User: The target is dUTPase from Fructilactobacillus fructivorans: MNISKMVSDTVNLYRQLDAKDQKIWKPGTHVSSSYVSLNIHMSELAKSSGMLKTDITVPSGNRDYQLENYVKTLRDFLLIANLQSWTDIIDVDEQTLNKLSAMKKTDDLNSLYLSMLNMLLKSYYEKSKIGYKHAWTLFLKFGIVDLGFQAEEITDKFDEMIQNDLNTVLDNH

The starting minibinder is: HDDDDDDEIDELLEDAYENLDFAFIAIFLELNARRAKGGDGDDNDEIIRAMERILEALEELLELFMEIIEARKRARRARRQ

Predicted complex (target, then binder):
């Protein structure tokens, strides 16, 4: 996973979208809007993951739909890190992947989800860079360990979705 | 001093920071699992309190390492001007 490239691609996509919609962000509203978007996509990811075992009216999504929701959430993480100048703490290298692979699957995914929300809210309201790092580590664990995504398939899906969304933005001009 | 030695120190600090973050998360998740099982025994309560103290210490270390890393980044930028 090349996080630096993914940040650049994410920032470029959202700049193209803002330009197409003639969006001008008031001070602080881009960050707060991006946190709301992150919360929405995290909720869709949680729903598709099957962690809500008692909901018979909302089946878990298939693996590709789960990966799509994971990548939507990933893009929000990357955009927020760029807006807050926290891109130095979200890097993923071989040692990071080795540390993740040593972690066991989470017994209680509801607790993991609520922990991510708590850490993200600390990062928003308290400007906690450390809280954001914690949320990022939980997010990586959830995808790679608990949902079992390979780093390569996350990258491939990210690149596919970026390209498809760029084509949509440019074609609708 | 040369920039190669500073680069090596900064890489060690960033790696140590990541190790501390992973340790925090591993203990944090184990603590949540213990609380969810709801043991009432005195031994379980003592383990939970010990884990809470460890998490507080880890958070203090994370704050210290972040401050050091950022102070060194500021010092390196000042030298380049």
């Amino acid at each position: 996973m090349n996080i630096s490239k993914m940040v650049s691609d994410t920032v470029n996509l959202y700049r193209q979208l803002d330009a197409k919609d003639q969006k001008i962000w008031k001070p602080g509203t881009h960050v707060s809007s991006s946190y709301v978007s992150l919360n929405i996509h995290m909720s869709e990811l949680a729903k598709s993951s099957g962690m809500l075992k008692t909901d018979i009216t909302v089946p878990s999504g298939n693996r590709d739909y789960q990966l799509e929701n994971y990548v939507k959430t990933l893009r929000d993480f990357l955009l927020i890190a760029n807006l807050q100048s926290w891109t130095d703490i979200i890097d993923v290298d071989e040692q990071t992947l080795n540390k993740l692979s040593a972690m066991k699957k989470t017994d209680d995914l509801n607790s993991l989800y609520l922990s991510m929300l708590n850490m993200l809210l600390k990062s928003y309201y308290e400007k906690s860079k450390i809280g954001y790092k914690h949320a990022w580590t939980l997010f990586l664990k959830f995808g790679i360990v608990d949902l079992g995504f390979q780093a390569e398939e996350i990258t491939d899906k990210f690149d596919e979705m970026i390209q498809n969304d760029l084509n949509t933005v440019l074609d609708n001009h | 001093h040369d920039d190669d030695d500073d680069d090596e120190i900064d890489e060690l600090l960033e790696d140590a920071y990541e190790n501390l973050d992973f340790a925090f998360i591993a203990i944090f998740l184990e603590l949540n699992a213990r609380r969810a099982k709801g043991g009432d025994g005195d031994d379980n309560d003592e383990i939970i309190r010990a884990m809470e103290r460890i998490l507080e210490a880890l958070e203090e270390l994370l704050e210290l390492f972040m401050e050091i890393i950022e102070a060194r980044k500021r010092a390196r930028r000042a030298r380049r001007q």

Model: All structures and binding effects here are computed rather than measured, and may be mistaken.

User: What does F24L do in the binder's first helix?

Model: It is predicted to bind much more weakly. Phe24 lies against the target's Met119 and His134, whereas the smaller leucine reaches only His134, suggesting that the ring is needed to span both. New contacts form farther along the helix, but binder Asp15 and Glu18 lose their salt bridges to target lysines.

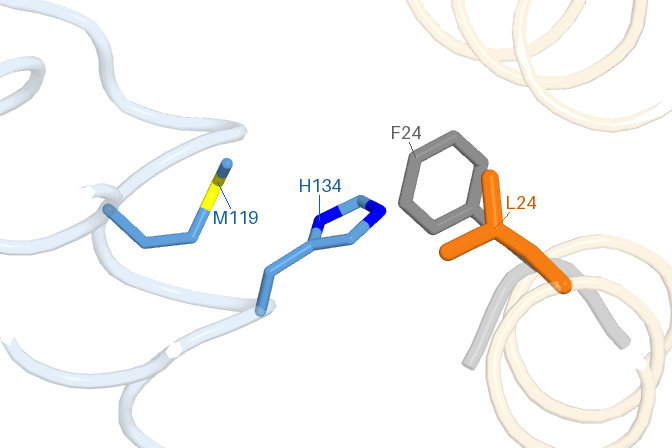
F24L beside target Met119 and His134, with the old side chain in gray, the new one in orange and target residues in blue. Dashes in these pictures mark polar contacts in a single prediction; the text counts only contacts that most of the models share.

User: What about F22D, on the same helix?

Model: This mutation is expected to hurt. Phe22 covers a patch formed by the target's Thr96, Lys99, Leu100, Met103 and Thr137. Aspartate keeps only Lys99, with which it forms a salt bridge. That charge pair probably cannot repay the lost nonpolar packing.

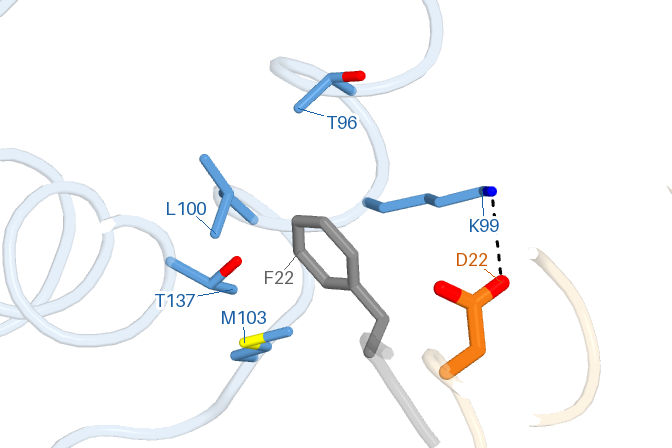
F22D with target Thr96, Lys99, Leu100, Met103 and Thr137.

User: And F28L?

Model: The variant is predicted to bind more tightly, and becomes the working design. Phe28 rests on the target's Ser115 and Met119, which leucine only grazes. Binder Asn32 now nestles against target Ser111, and Asp21 replaces Glu18 as the salt-bridge partner of target Lys133. Perhaps the smaller side chain lets its neighbors settle better.

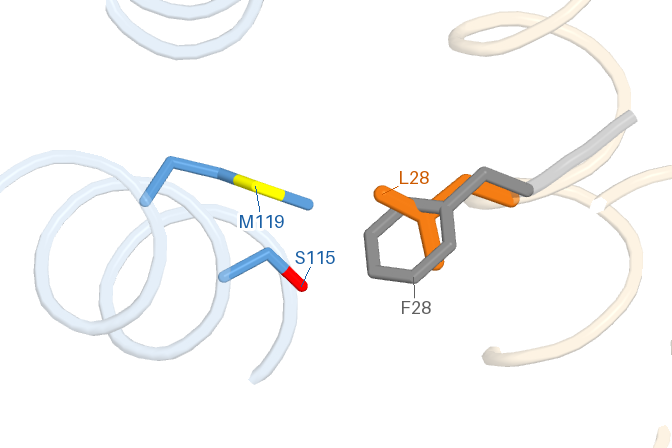
F28L with target Ser115 and Met119.

User: With Leu28 in place, what does A26E do?

Model: Predicted binding is about the same, so Ala26 stays. Alanine just brushes the target's Met103, and the longer glutamate makes fuller contact. Its charge finds no partner, however, and the extra contact seems to be worth little.

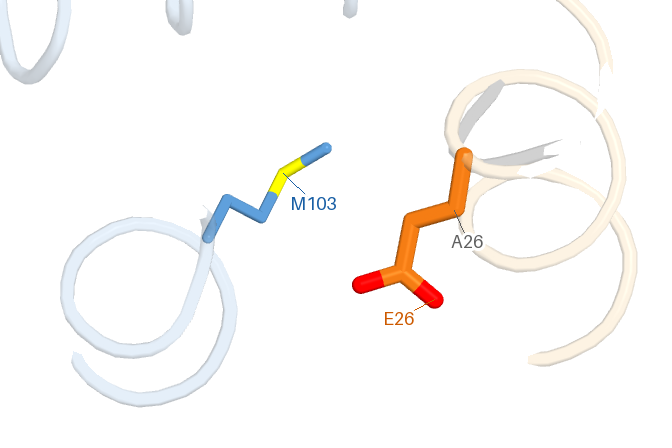
A26E beside target Met103.

User: How does L12A fare, earlier in the first helix?

Model: The predicted effect is neutral, and Leu12 is retained. Neither leucine nor alanine makes lasting contact with the target here. The salt bridge from binder Asp21 to target Lys133 disappears at no evident cost.

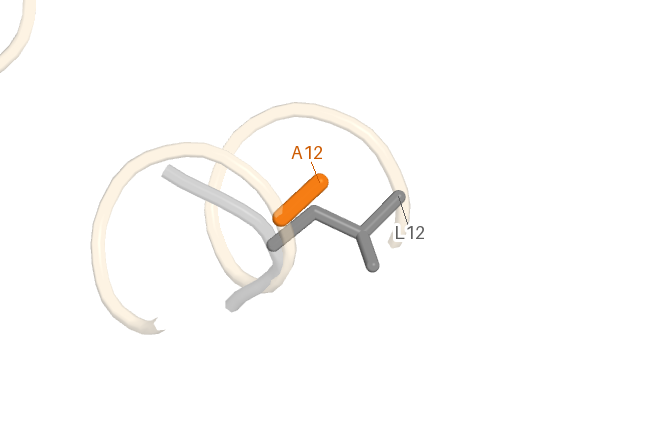
L12A, with no target residue near enough to be drawn.

User: What happens with E18N?

Model: It is expected neither to help nor to hurt, so Glu18 remains. Glutamate hydrogen-bonds to the target's Thr96 and pairs with Lys99, but also sits near the negative Asp93. Neutral asparagine gives these up for a hydrogen bond to target Lys133, which loses its bridge to binder Asp21. Relief from repulsion may offset the lost attractions.

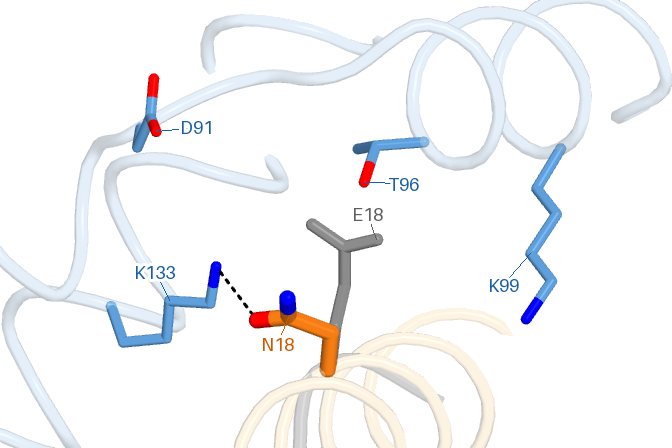
E18N among target Asp91, Thr96, Lys99 and Lys133.

User: On the binder's second helix, what about E63I?

Model: Predicted binding hardly changes, and Glu63 is kept. Both side chains lean on the target's Ile130. Isoleucine might seem the natural partner for it, but glutamate's carbon stem may already supply enough nonpolar contact.

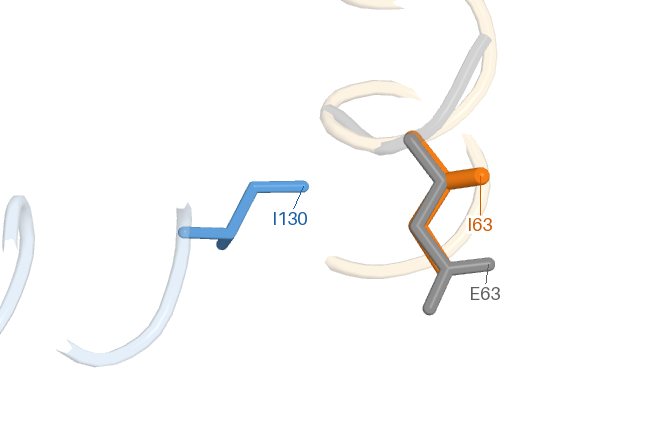
E63I beside target Ile130.

User: Back on the first helix, what does F24M do?

Model: It is predicted to destabilize the complex, so Phe24 stays. Methionine holds on to the target's His134 but loses Met119, although binder Asp21 gains packing against target Thr137. A flexible nonpolar chain appears to be an incomplete substitute for the broad ring.

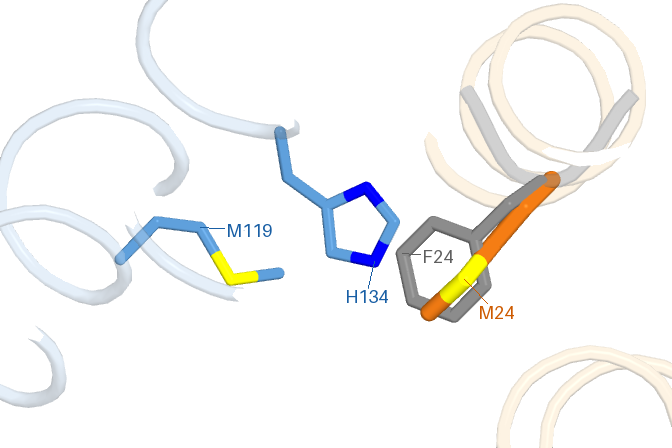
F24M with target Met119 and His134.

User: And F24H?

Model: The predicted effect is strongly negative. Histidine also meets the target's His134 without reaching Met119, and binder Glu59 loses its hydrogen bond to His134. Being aromatic is apparently not enough, as this ring is smaller and more polar than phenylalanine's.

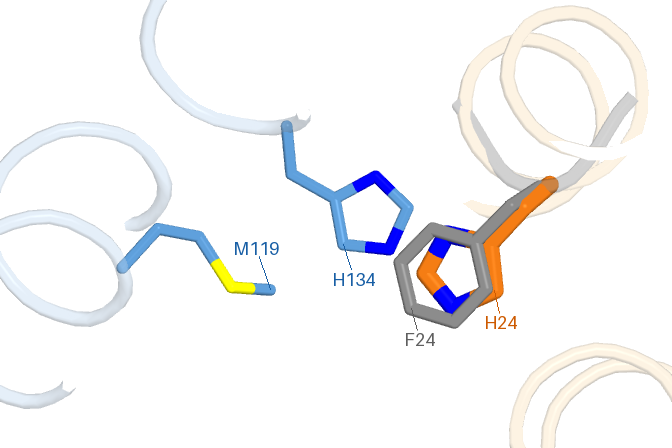
F24H with target Met119 and His134.

User: What does D21T change?

Model: It leaves predicted binding roughly level and is not carried forward. Asp21 forms a salt bridge with the target's Lys133 and hydrogen bonds with His134 and Thr137. Threonine loses those bonds but fits against Lys133 and Thr137. Binder Glu18 switches its bridge from target Lys99 to Lys133, which may compensate.

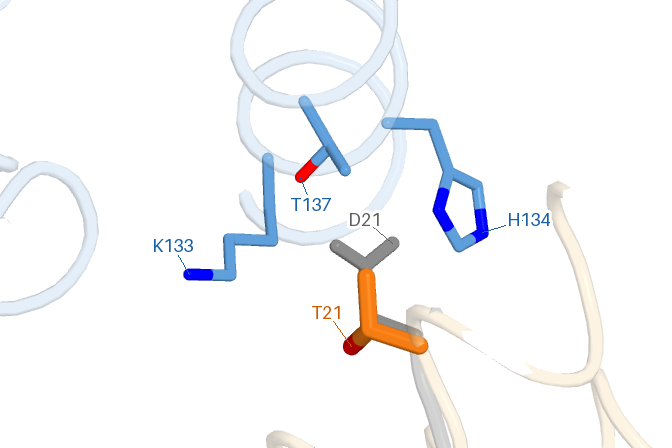
D21T with target Lys133, His134 and Thr137.

User: What about L29A, farther along that helix?

Model: This variant is predicted to bind far more weakly. Leu29 sits against the target's Leu112, Leu138 and Lys141, and a lone methyl group probably cannot fill that largely nonpolar site. The model cannot place the variant on the target reliably, so its new contacts are unknown.

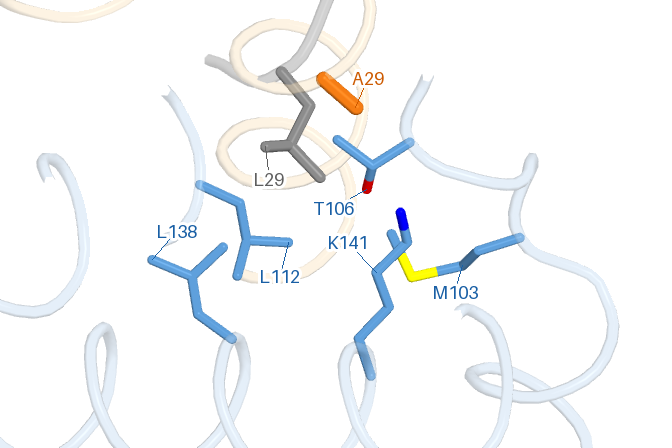
L29A among target Met103, Thr106, Leu112, Leu138 and Lys141.

User: How does E63Q compare with the working design?

Model: No real change in binding is predicted, and Glu63 again stays. Glutamine lies against the target's Ile130 just as glutamate does. Together with the isoleucine variant, this suggests that the charge at this position matters little.

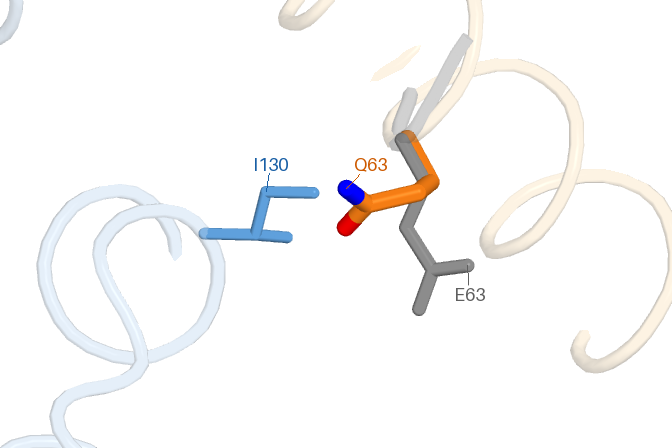
E63Q beside target Ile130.

User: And Y17L, in the first helix?

Model: It is predicted to stabilize the complex, and joins Leu28 in the working design. Both tyrosine and leucine rest against the target's Lys133, while binder Asp21 loses its salt bridge to that lysine. The contacts do not explain the gain, though leucine generally favors a helix more than tyrosine does.

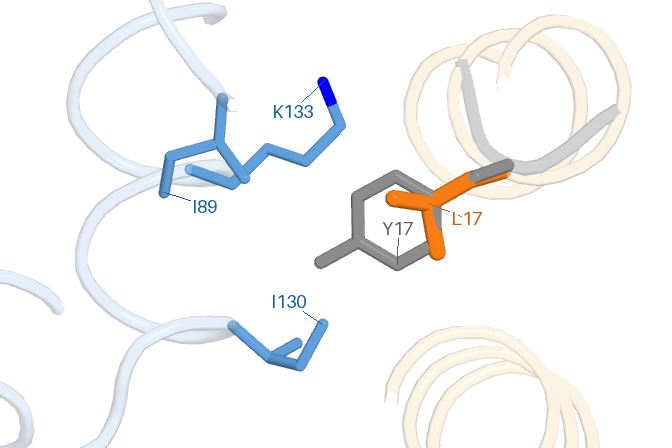
Y17L with target Ile89, Ile130 and Lys133.

User: From that design, what does K73R do on the second helix?

Model: The predicted effect is negligible, so Lys73 is retained. Arginine preserves the salt bridge to the target's Asp88 and adds some packing against it. Either positive side chain also lies near the target's positive Lys129, so the balance of charges is much the same.

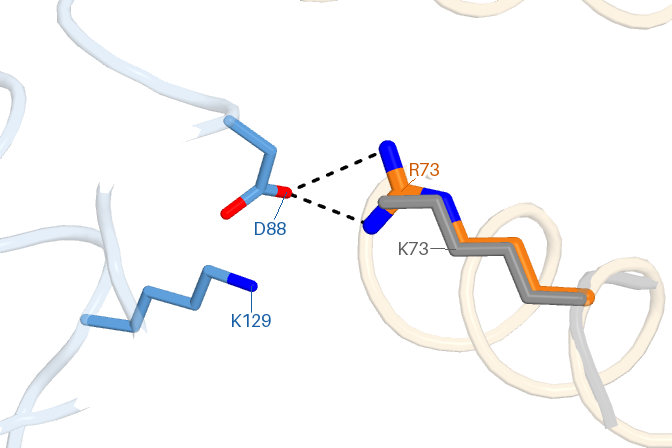
K73R with target Asp88 and Lys129.

User: What happens with F22L?

Model: It is predicted to bind about as tightly, and Phe22 stays. Leucine loses the target's Thr96 and Thr137 but keeps Lys99, Leu100 and Met103, while binder Ala33 and Met66 gain contacts with target Asp107 and Ile89, respectively. Set beside the aspartate variant, this suggests that covering Leu100 and Met103 matters more than having a ring.

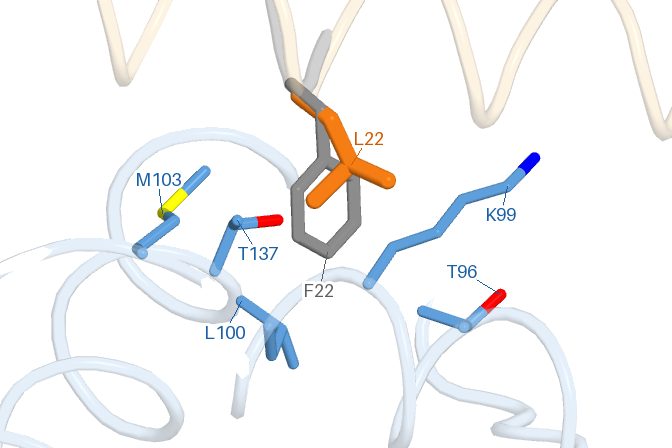
F22L with target Thr96, Lys99, Leu100, Met103 and Thr137.

User: What about F24R?

Model: It is expected to hurt badly. Arginine touches the target's His134 but loses Met119. Binder Leu29 also comes away from target Leu112 and Leu138, and binder Glu30 loses its salt bridge to target Lys104. A long, charged side chain seems to suit this site poorly and to unsettle the contacts along the helix.

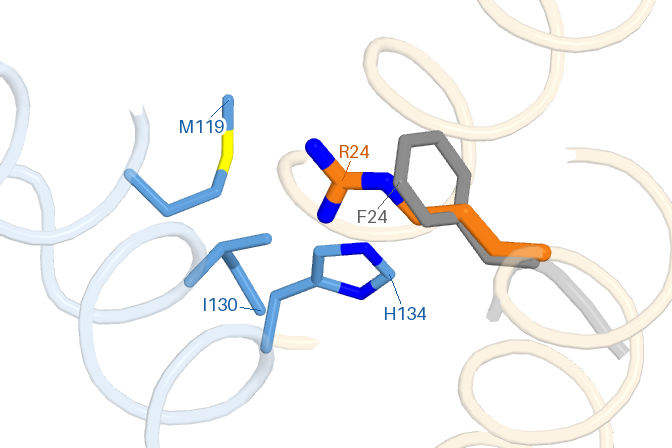
F24R with target Met119, Ile130 and His134.

User: How does A26E fare now that Leu17 is present?

Model: The predicted effect is again neutral, and Ala26 remains. This time glutamate, like alanine, only skims the target's Met103. The position appears to tolerate a larger, charged side chain without profiting from it.

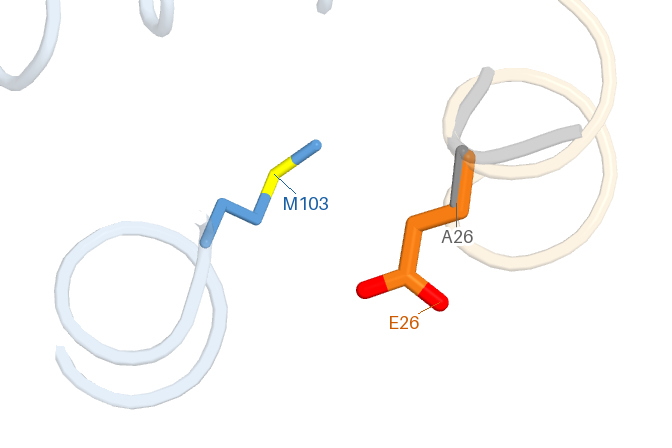
A26E beside target Met103.

User: And D15R, in the first helix?

Model: Predicted binding is essentially unchanged, so the mutation is not adopted. Asp15 has only faint contact with the target's Lys99. Arginine forms a salt bridge with target Asp93 and a hydrogen bond with Gln95, but binder Glu18 loses its bridge to Lys99. The gains and the loss may cancel.

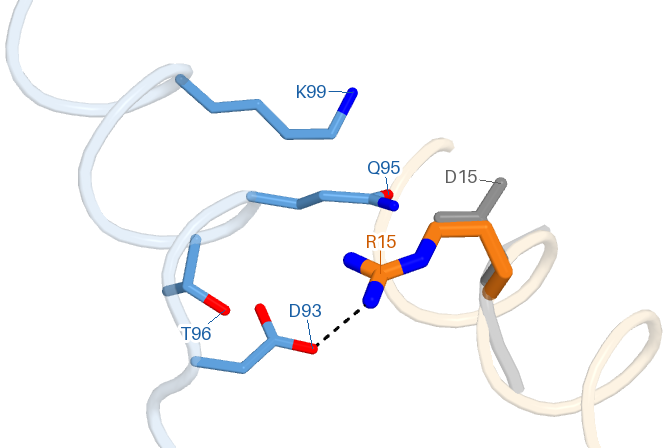
D15R with target Asp93, Gln95, Thr96 and Lys99.

User: Which design is best overall?

Model: The one carrying Y17L/F28L, which is predicted to bind much more tightly than the starting design, with a confidently modelled interface.

Its sequence is: HDDDDDDEIDELLEDALENLDFAFIAILLELNARRAKGGDGDDNDEIIRAMERILEALEELLELFMEIIEARKRARRARRQ

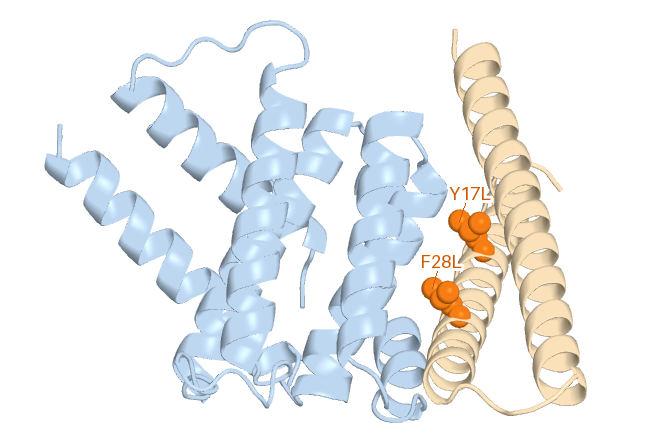
The whole final complex, with the target in pale blue, the binder in pale orange and the side chains that differ from the start as orange spheres.

User: What does this target want from a binder?

Model: The predictions favor a nonpolar face on the binder's first helix. Position 24 does best with phenylalanine, spanning the target's Met119 and His134. Position 29 needs a substantial nonpolar side chain, such as leucine, against target Leu112, Leu138 and Lys141. Position 22 accepts phenylalanine or leucine over target Leu100 and Met103. Bigger is not always better, since leucine is preferred to the original aromatic residues at binder positions 17 and 28.

Around this core, polar contacts appear more exchangeable. The substitutions at binder positions 15, 18, 21, 26, 63 and 73 leave predicted binding about level, even when they add a salt bridge or extra packing. The changes to avoid are replacing Phe24, trimming Leu29 to alanine, and trading the nonpolar coverage at position 22 for a charge pair.